# Reshaping a nanobody against phosphoglycerate mutase

On this phosphoglycerate mutase from Pseudomonadota, the nanobody covers a mostly helical surface, along with parts of nearby strands and loops. Methionine, phenylalanine and leucine side chains lie there among polar and acidic ones.

Target sequence: MFAFLKKIFQAKLPHAALAWQQAGNESGSAYWLYAAPVHLVLQRDSFSLAGPVPLQLDLEDAEALTRSLNTHFAADSLQFFWHQHQWFLRLQQNPHMETTHPQRAVNQDINLFLPTGSGASAWASFQNELQMLLFEHPVNIAREKQRLPTLNSIWCYGGGQLAQ

Starting nanobody: QWQLVESGGGLVQAGGSLRLSCTASGFSLRNSIMGWYRQTAGNEREWVAFIYPDGTTKYADSVKGRFTISRDNAKNTVYLQMNSLKPEDTAVYYCAAYVIDPRSGVITRLYWGQGTPVTVSS

This is the structural model for those sequences.
């Protein structure tokens, strides 16, 4: 396989679903994404993505955040998971969007890397709902007291399905 | 400078109705997600309903079918129509505004009202 074809093939792999199964879990036929908590920085009239991605949480905070998200979305047929410092989102259906790996977006205007596709508008609404839940979350209140960057958004990427 | 002011709370008998209003000043609700929360003594605030700029709504399971959120952008006001009230709906109700930056879609500010108490007697 030519090197450029290998890069194209790897970009289309269901990276999050593969990673979840490689960690000893069952990805099944669901649509999986990485769901990295991030810090977005306001710079004049735009936001940029701060590194590192994901923001690191200890176990207690990661469990608290995961519980809050899953409680809020209990009726929406989706679930968040934290596993060994990686964040995953399981969806029942394909969201019909293309995402960007955060390494391409770090320290750049996030408007260049917003999700695209027929599902992008619905995803923007979902992303706002995530941001609402983060805004005064106890994890963020504690991080502000420690002068750590807050989790003000979730960056999803590496989406796909294993199943047949 | 920025303000959210709730009104319409009070005492009502079970099975009754109330309409809460929340009016913003110093900023526009047009690009905001508006929400109602409620809080009982000794508990965390719980969400009740949200309305998005496009008019899409979402409700907590405990209020679905009984409560309706709506907005009037011209009056810079959001409403919560509460029907078939139960004693467990007794709480202080707070309005919240999550201001969206229209270019990036990122929420930049959260404004809270001071709350309006609602008591549902049995």

Numbering is sequential along each chain and follows no antibody scheme. All structures are predicted, and each mutation's effect is inferred from computation, with nothing measured.

At the start, the binder's CDR2 meets target H72, E129 and M132, while CDR3 reaches from target L40 and F47 to F135 and E136. Each variant is made from, and compared with, the best design so far, called the reference.

1. D101H outperforms the starting design in silico and becomes the reference. In CDR3, aspartate only grazes target F47, whereas histidine rests against both F47 and D45. Removing a negative charge beside the acidic D45 probably helps.

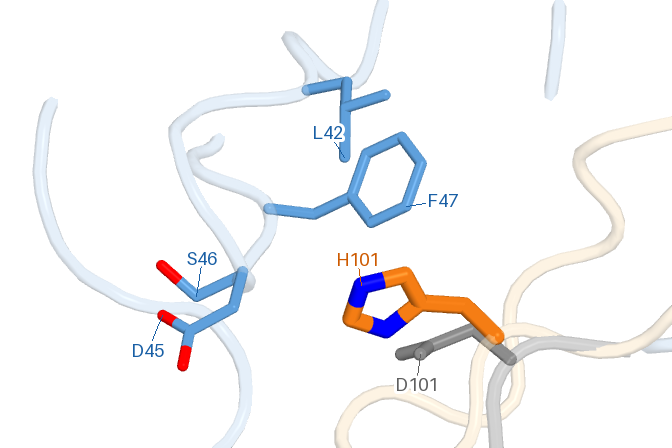
D101H beside target D45 and F47, with the old side chain gray, the new one orange and target residues blue. Throughout, dashed lines are the polar contacts of just the one model drawn; only those that persist from model to model count as bonds in the text.

2. I33L + I100V sends computed binding sharply down. CDR1 position 33 still touches target N128 and M132, but CDR3 position 100 loses its faint contact with N128. Hydrogen bonds to target H72 and N111 disappear elsewhere, suggesting that these conservative changes together shift how the binder sits.

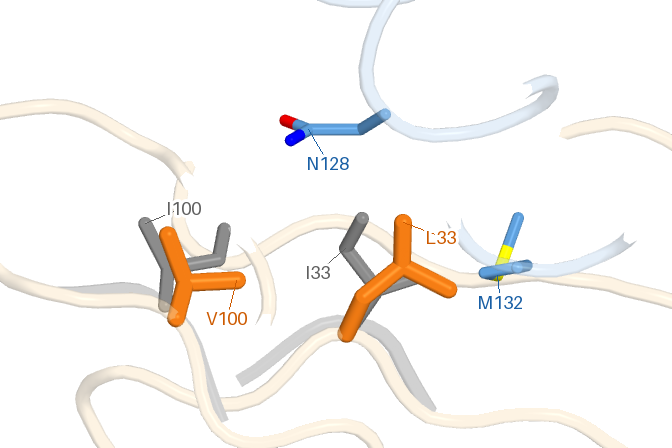
I33L + I100V with target N128 and M132.

3. L29I leaves computed binding about level, and the reference stays. Neither side chain at this CDR1 position makes lasting contact with the target.

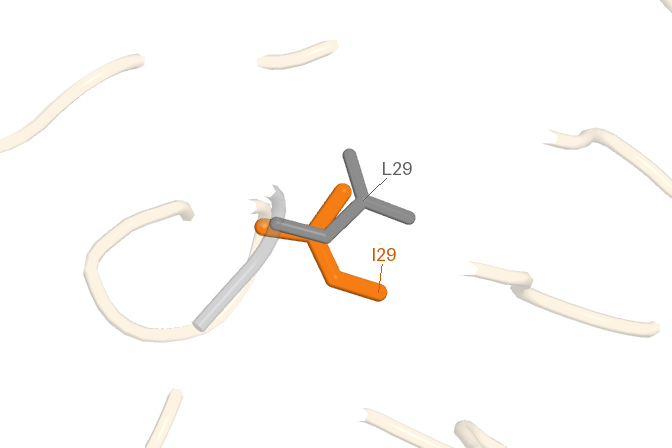
L29I, with no target residue near enough to draw.

4. F50W + K58H raises computed binding, and both CDR2 mutations carry forward. Where phenylalanine touches only target M132, the larger tryptophan spans H72, E129, M132 and L133, and binder Y52 gains contacts too. This packing appears to outweigh losing the lysine's salt bridges to target D76 and E129, and a framework hydrogen bond to target H72.

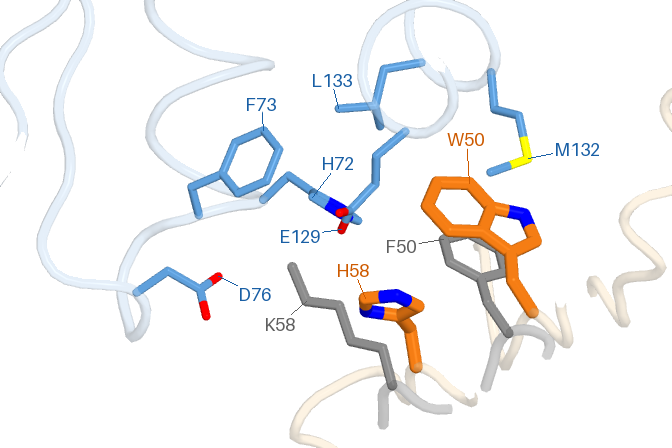
F50W + K58H among target H72, D76, E129, M132 and L133.

5. H101N + S104T underperforms badly in silico. Asparagine keeps the hydrogen bond to target D45's backbone but stops packing against that residue, while threonine adds target S46 to its contact with I110. Either the lost ring or the added branch in CDR3 could be responsible.

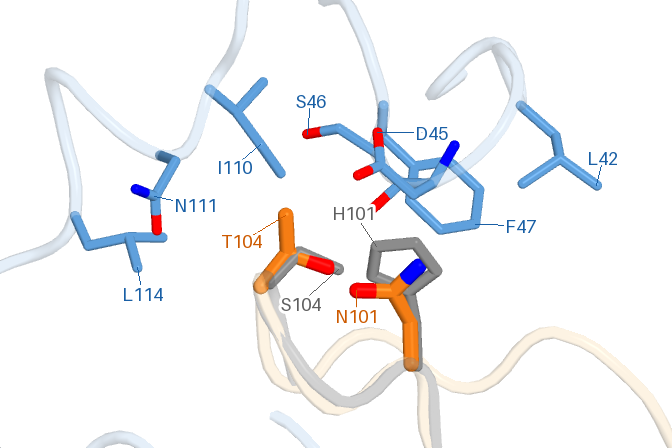
H101N + S104T near target D45, S46, F47 and I110.

6. With Y98F + R103S, computed binding holds steady, and neither CDR3 mutation is kept. Phenylalanine retains target M132 and adds F135. Serine replaces arginine's glancing contacts with a hydrogen bond to target D45's backbone. Neither the tyrosine hydroxyl nor the arginine charge seems essential.

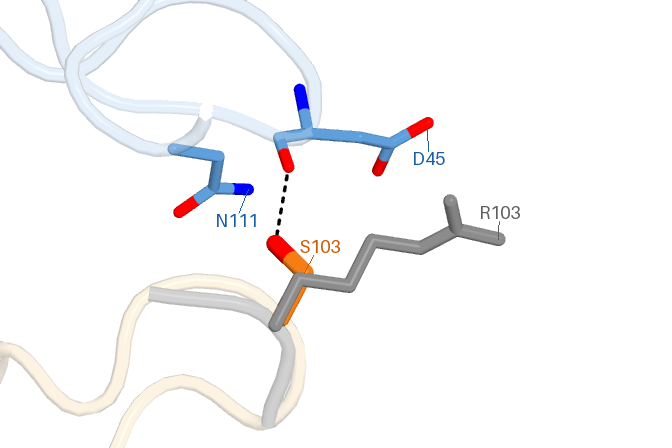
R103S beside target D45 and N111.

7. Computed binding falls steeply with Y52R + S104M. In CDR2, arginine keeps target S125 but gives up tyrosine's packing against N128 and M132 and its hydrogen bonds to the helix backbone. Methionine trades target I110 for S46, F47 and N111. Losing the aromatic ring is a plausible cause, though the two effects cannot be separated.

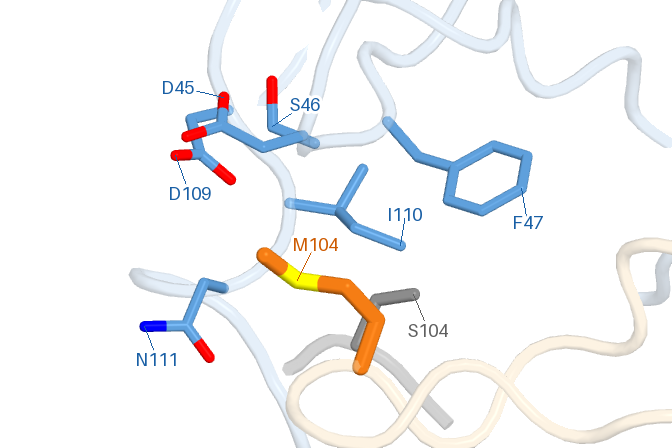
S104M near target S46, F47, I110 and N111.

8. Y98G + S104R heavily underperforms the reference in silico. The original residues touch target M132 and I110, respectively. Glycine removes a side chain and arginine adds bulk and charge, but the variant cannot be placed reliably on the target, so its contacts are unknown.

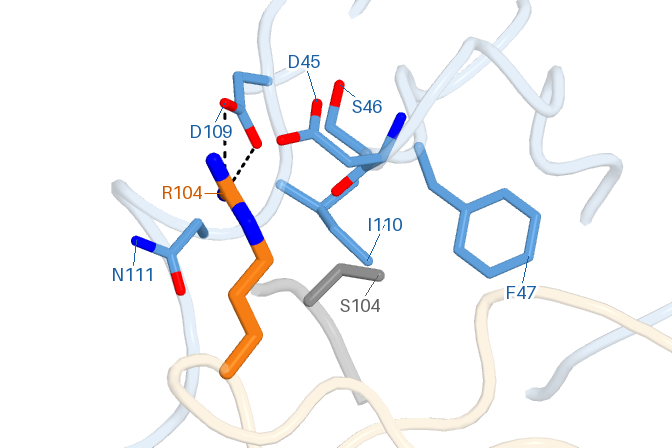
S104R with target D109, I110 and N111.

9. H101W + R109Y brings a large drop in computed binding. In the reference, binder H101 lies against target D45 and F47, and binder R109 just brushes target F135. Two bulky rings may be hard for CDR3 to accommodate, but the predicted complex is too uncertain to tell.

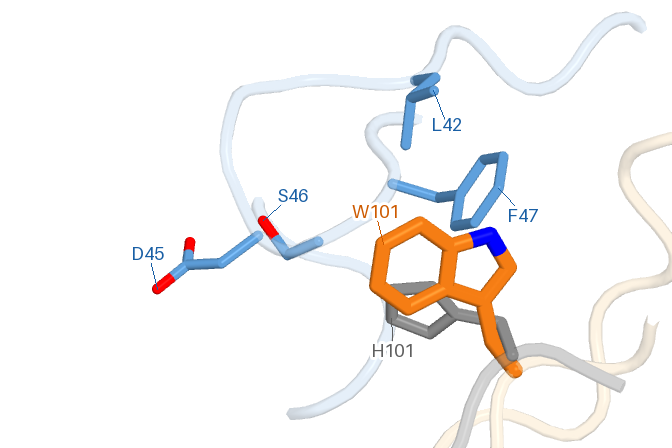
H101W beside target L42, D45, S46 and F47.

10. W50F, a return to the starting residue, drives computed binding far down. The smaller ring keeps target M132 but loses H72, E129 and L133, and binder Y52 loses its packing against target N128 and M132. This isolates the value of tryptophan, which seems both to cover the helices and to support its neighbor.

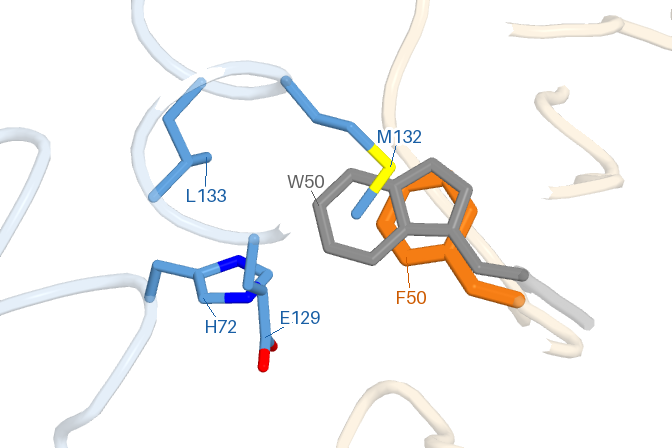
W50F facing target H72, E129, M132 and L133.

11. Y52F roughly matches the reference in silico and is not adopted. Hydrogen bonds to the backbone of target S125 and E129 vanish with the hydroxyl, yet the ring lies against both residues, plus N128 and M132. Packing seems to be what matters here.

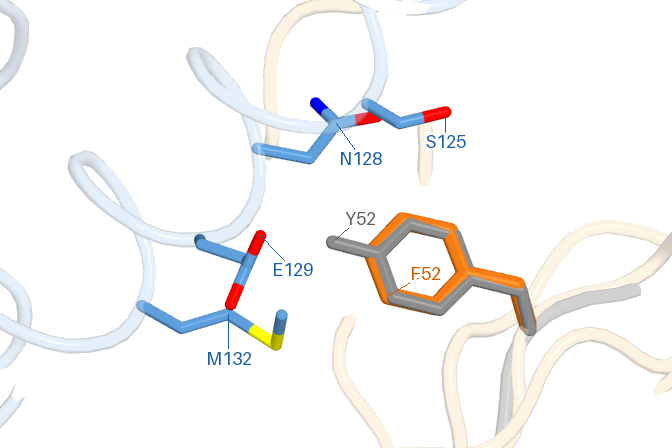
Y52F alongside target S125, N128, E129 and M132.

12. W50F + L110K underperforms by a wide margin in silico. Position 50 again touches only target M132. In CDR3, lysine keeps leucine's contact with target F135 and forms a salt bridge with E136, but this evidently cannot make up for the missing tryptophan.

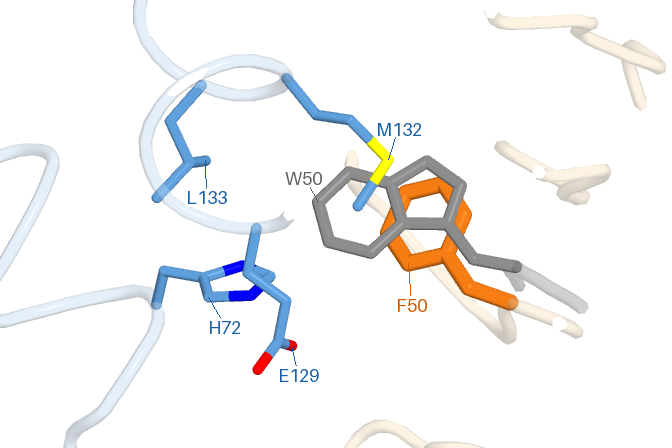
W50F with target H72, E129, M132 and L133.

13. R103W lowers computed binding. Arginine skims target D45 and N111, and tryptophan skims only N111. Such faint contacts explain little, though a large hydrophobic ring may be a poor match for this polar edge.

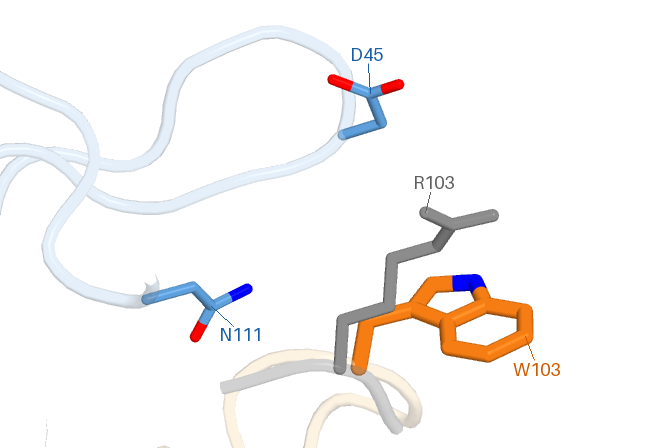
R103W near target D45 and N111.

14. N31D makes little difference to computed binding and is left behind. This CDR1 position has no stable target contact with or without the negative charge.

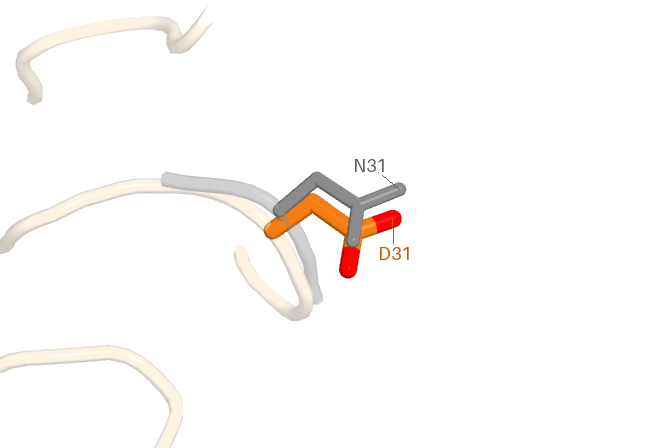
N31D, with no target residue within drawing range.

15. With W50F + Y52F, computed binding goes down a long way. Position 50 retains only target M132, and position 52 only target S125. Because F52 packs broadly when W50 is present, its fit probably depends on that neighbor.

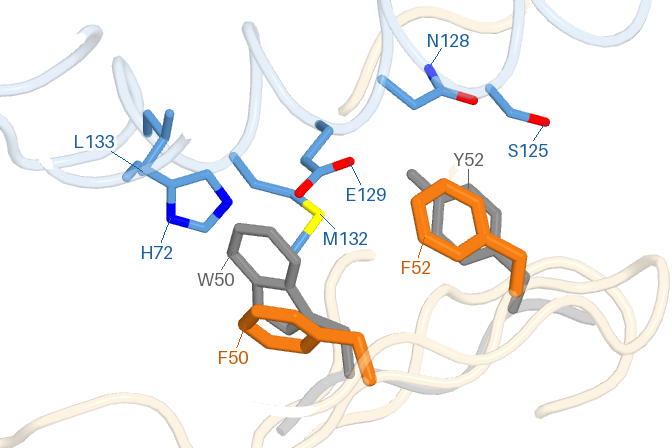
W50F + Y52F among target H72, S125, E129 and M132.

16. Y98L + V106L strongly underperforms in silico. Binder L98 still touches target M132, while position 106 keeps target F47 but exchanges L40 for Q131. Binder W47 and W50 both lose target H72, so these CDR3 changes appear to disturb the wider interface. Neither can be blamed alone.

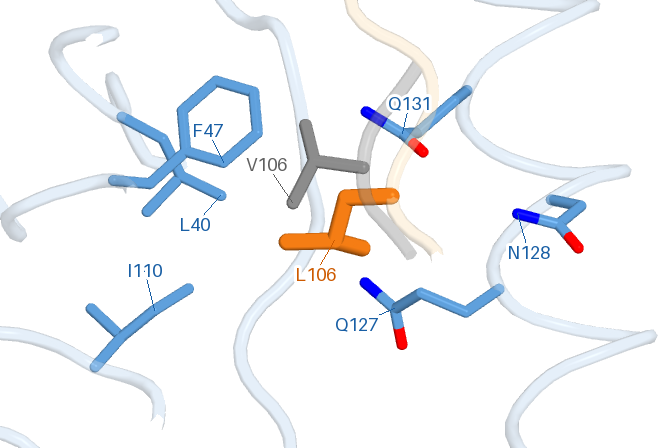
V106L near target L40, F47 and Q131.

17. Y52W + H58K outperforms the reference in silico and replaces it. Tryptophan gives up tyrosine's backbone hydrogen bonds but covers target S125, N128, E129 and M132 and hydrogen-bonds to N128. Lysine restores the salt bridges to target D76 and E129, where histidine only grazes E129. Either change could contribute.

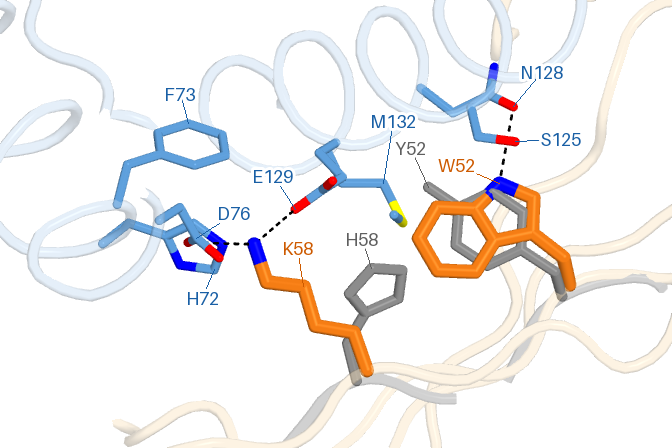
Y52W + H58K with target D76, S125, N128, E129 and M132.

18. K58S leaves computed binding essentially unchanged, and lysine stays. Serine loses both salt bridges and scarcely reaches target E129. Those bridges therefore seem to add little, which points to W52 as the likelier source of the preceding gain.

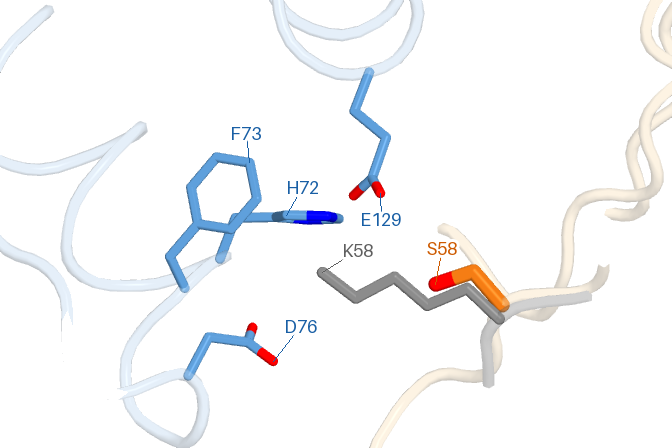
K58S beside target D76 and E129.

The best design overall carries F50W + Y52W + D101H. It far outperforms the start in silico, and its interface is predicted with confidence.

Final nanobody: QWQLVESGGGLVQAGGSLRLSCTASGFSLRNSIMGWYRQTAGNEREWVAWIWPDGTTKYADSVKGRFTISRDNAKNTVYLQMNSLKPEDTAVYYCAAYVIHPRSGVITRLYWGQGTPVTVSS

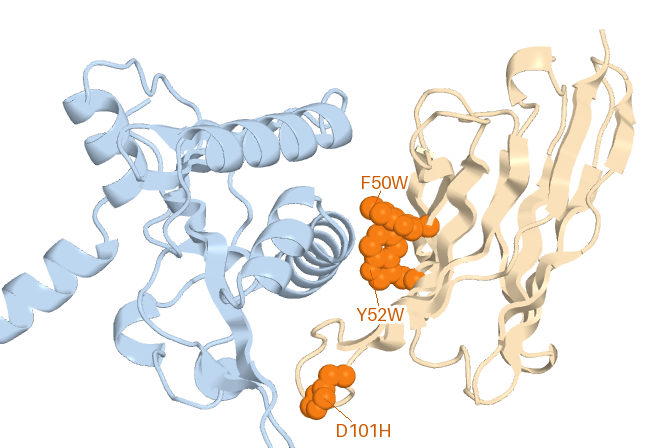
The final complex, with the target pale blue, the binder pale orange and side chains that differ from the start as orange spheres.

The predictions favor broad aromatic coverage of the target helices around E129 and M132. Tryptophan at binder position 50 has the clearest support, since every return to phenylalanine is very costly. Position 52 accepts tyrosine or phenylalanine and probably prefers tryptophan. At binder position 101, histidine suits target D45 and F47 better than aspartate does.

The binder's I33, Y98, V106, I107 and L110 supply further hydrophobic packing across target L40, F47, M132 and F135, although no variant isolates their contributions. Binder positions 29, 31 and 58 tolerate the substitutions tried.

The predictions argue against tryptophan at binder position 103 and against counting on a salt bridge to replace lost packing. They also suggest caution with non-aromatic residues at 52 or 98, and with anything larger than serine at 104, though that evidence comes only from paired mutations.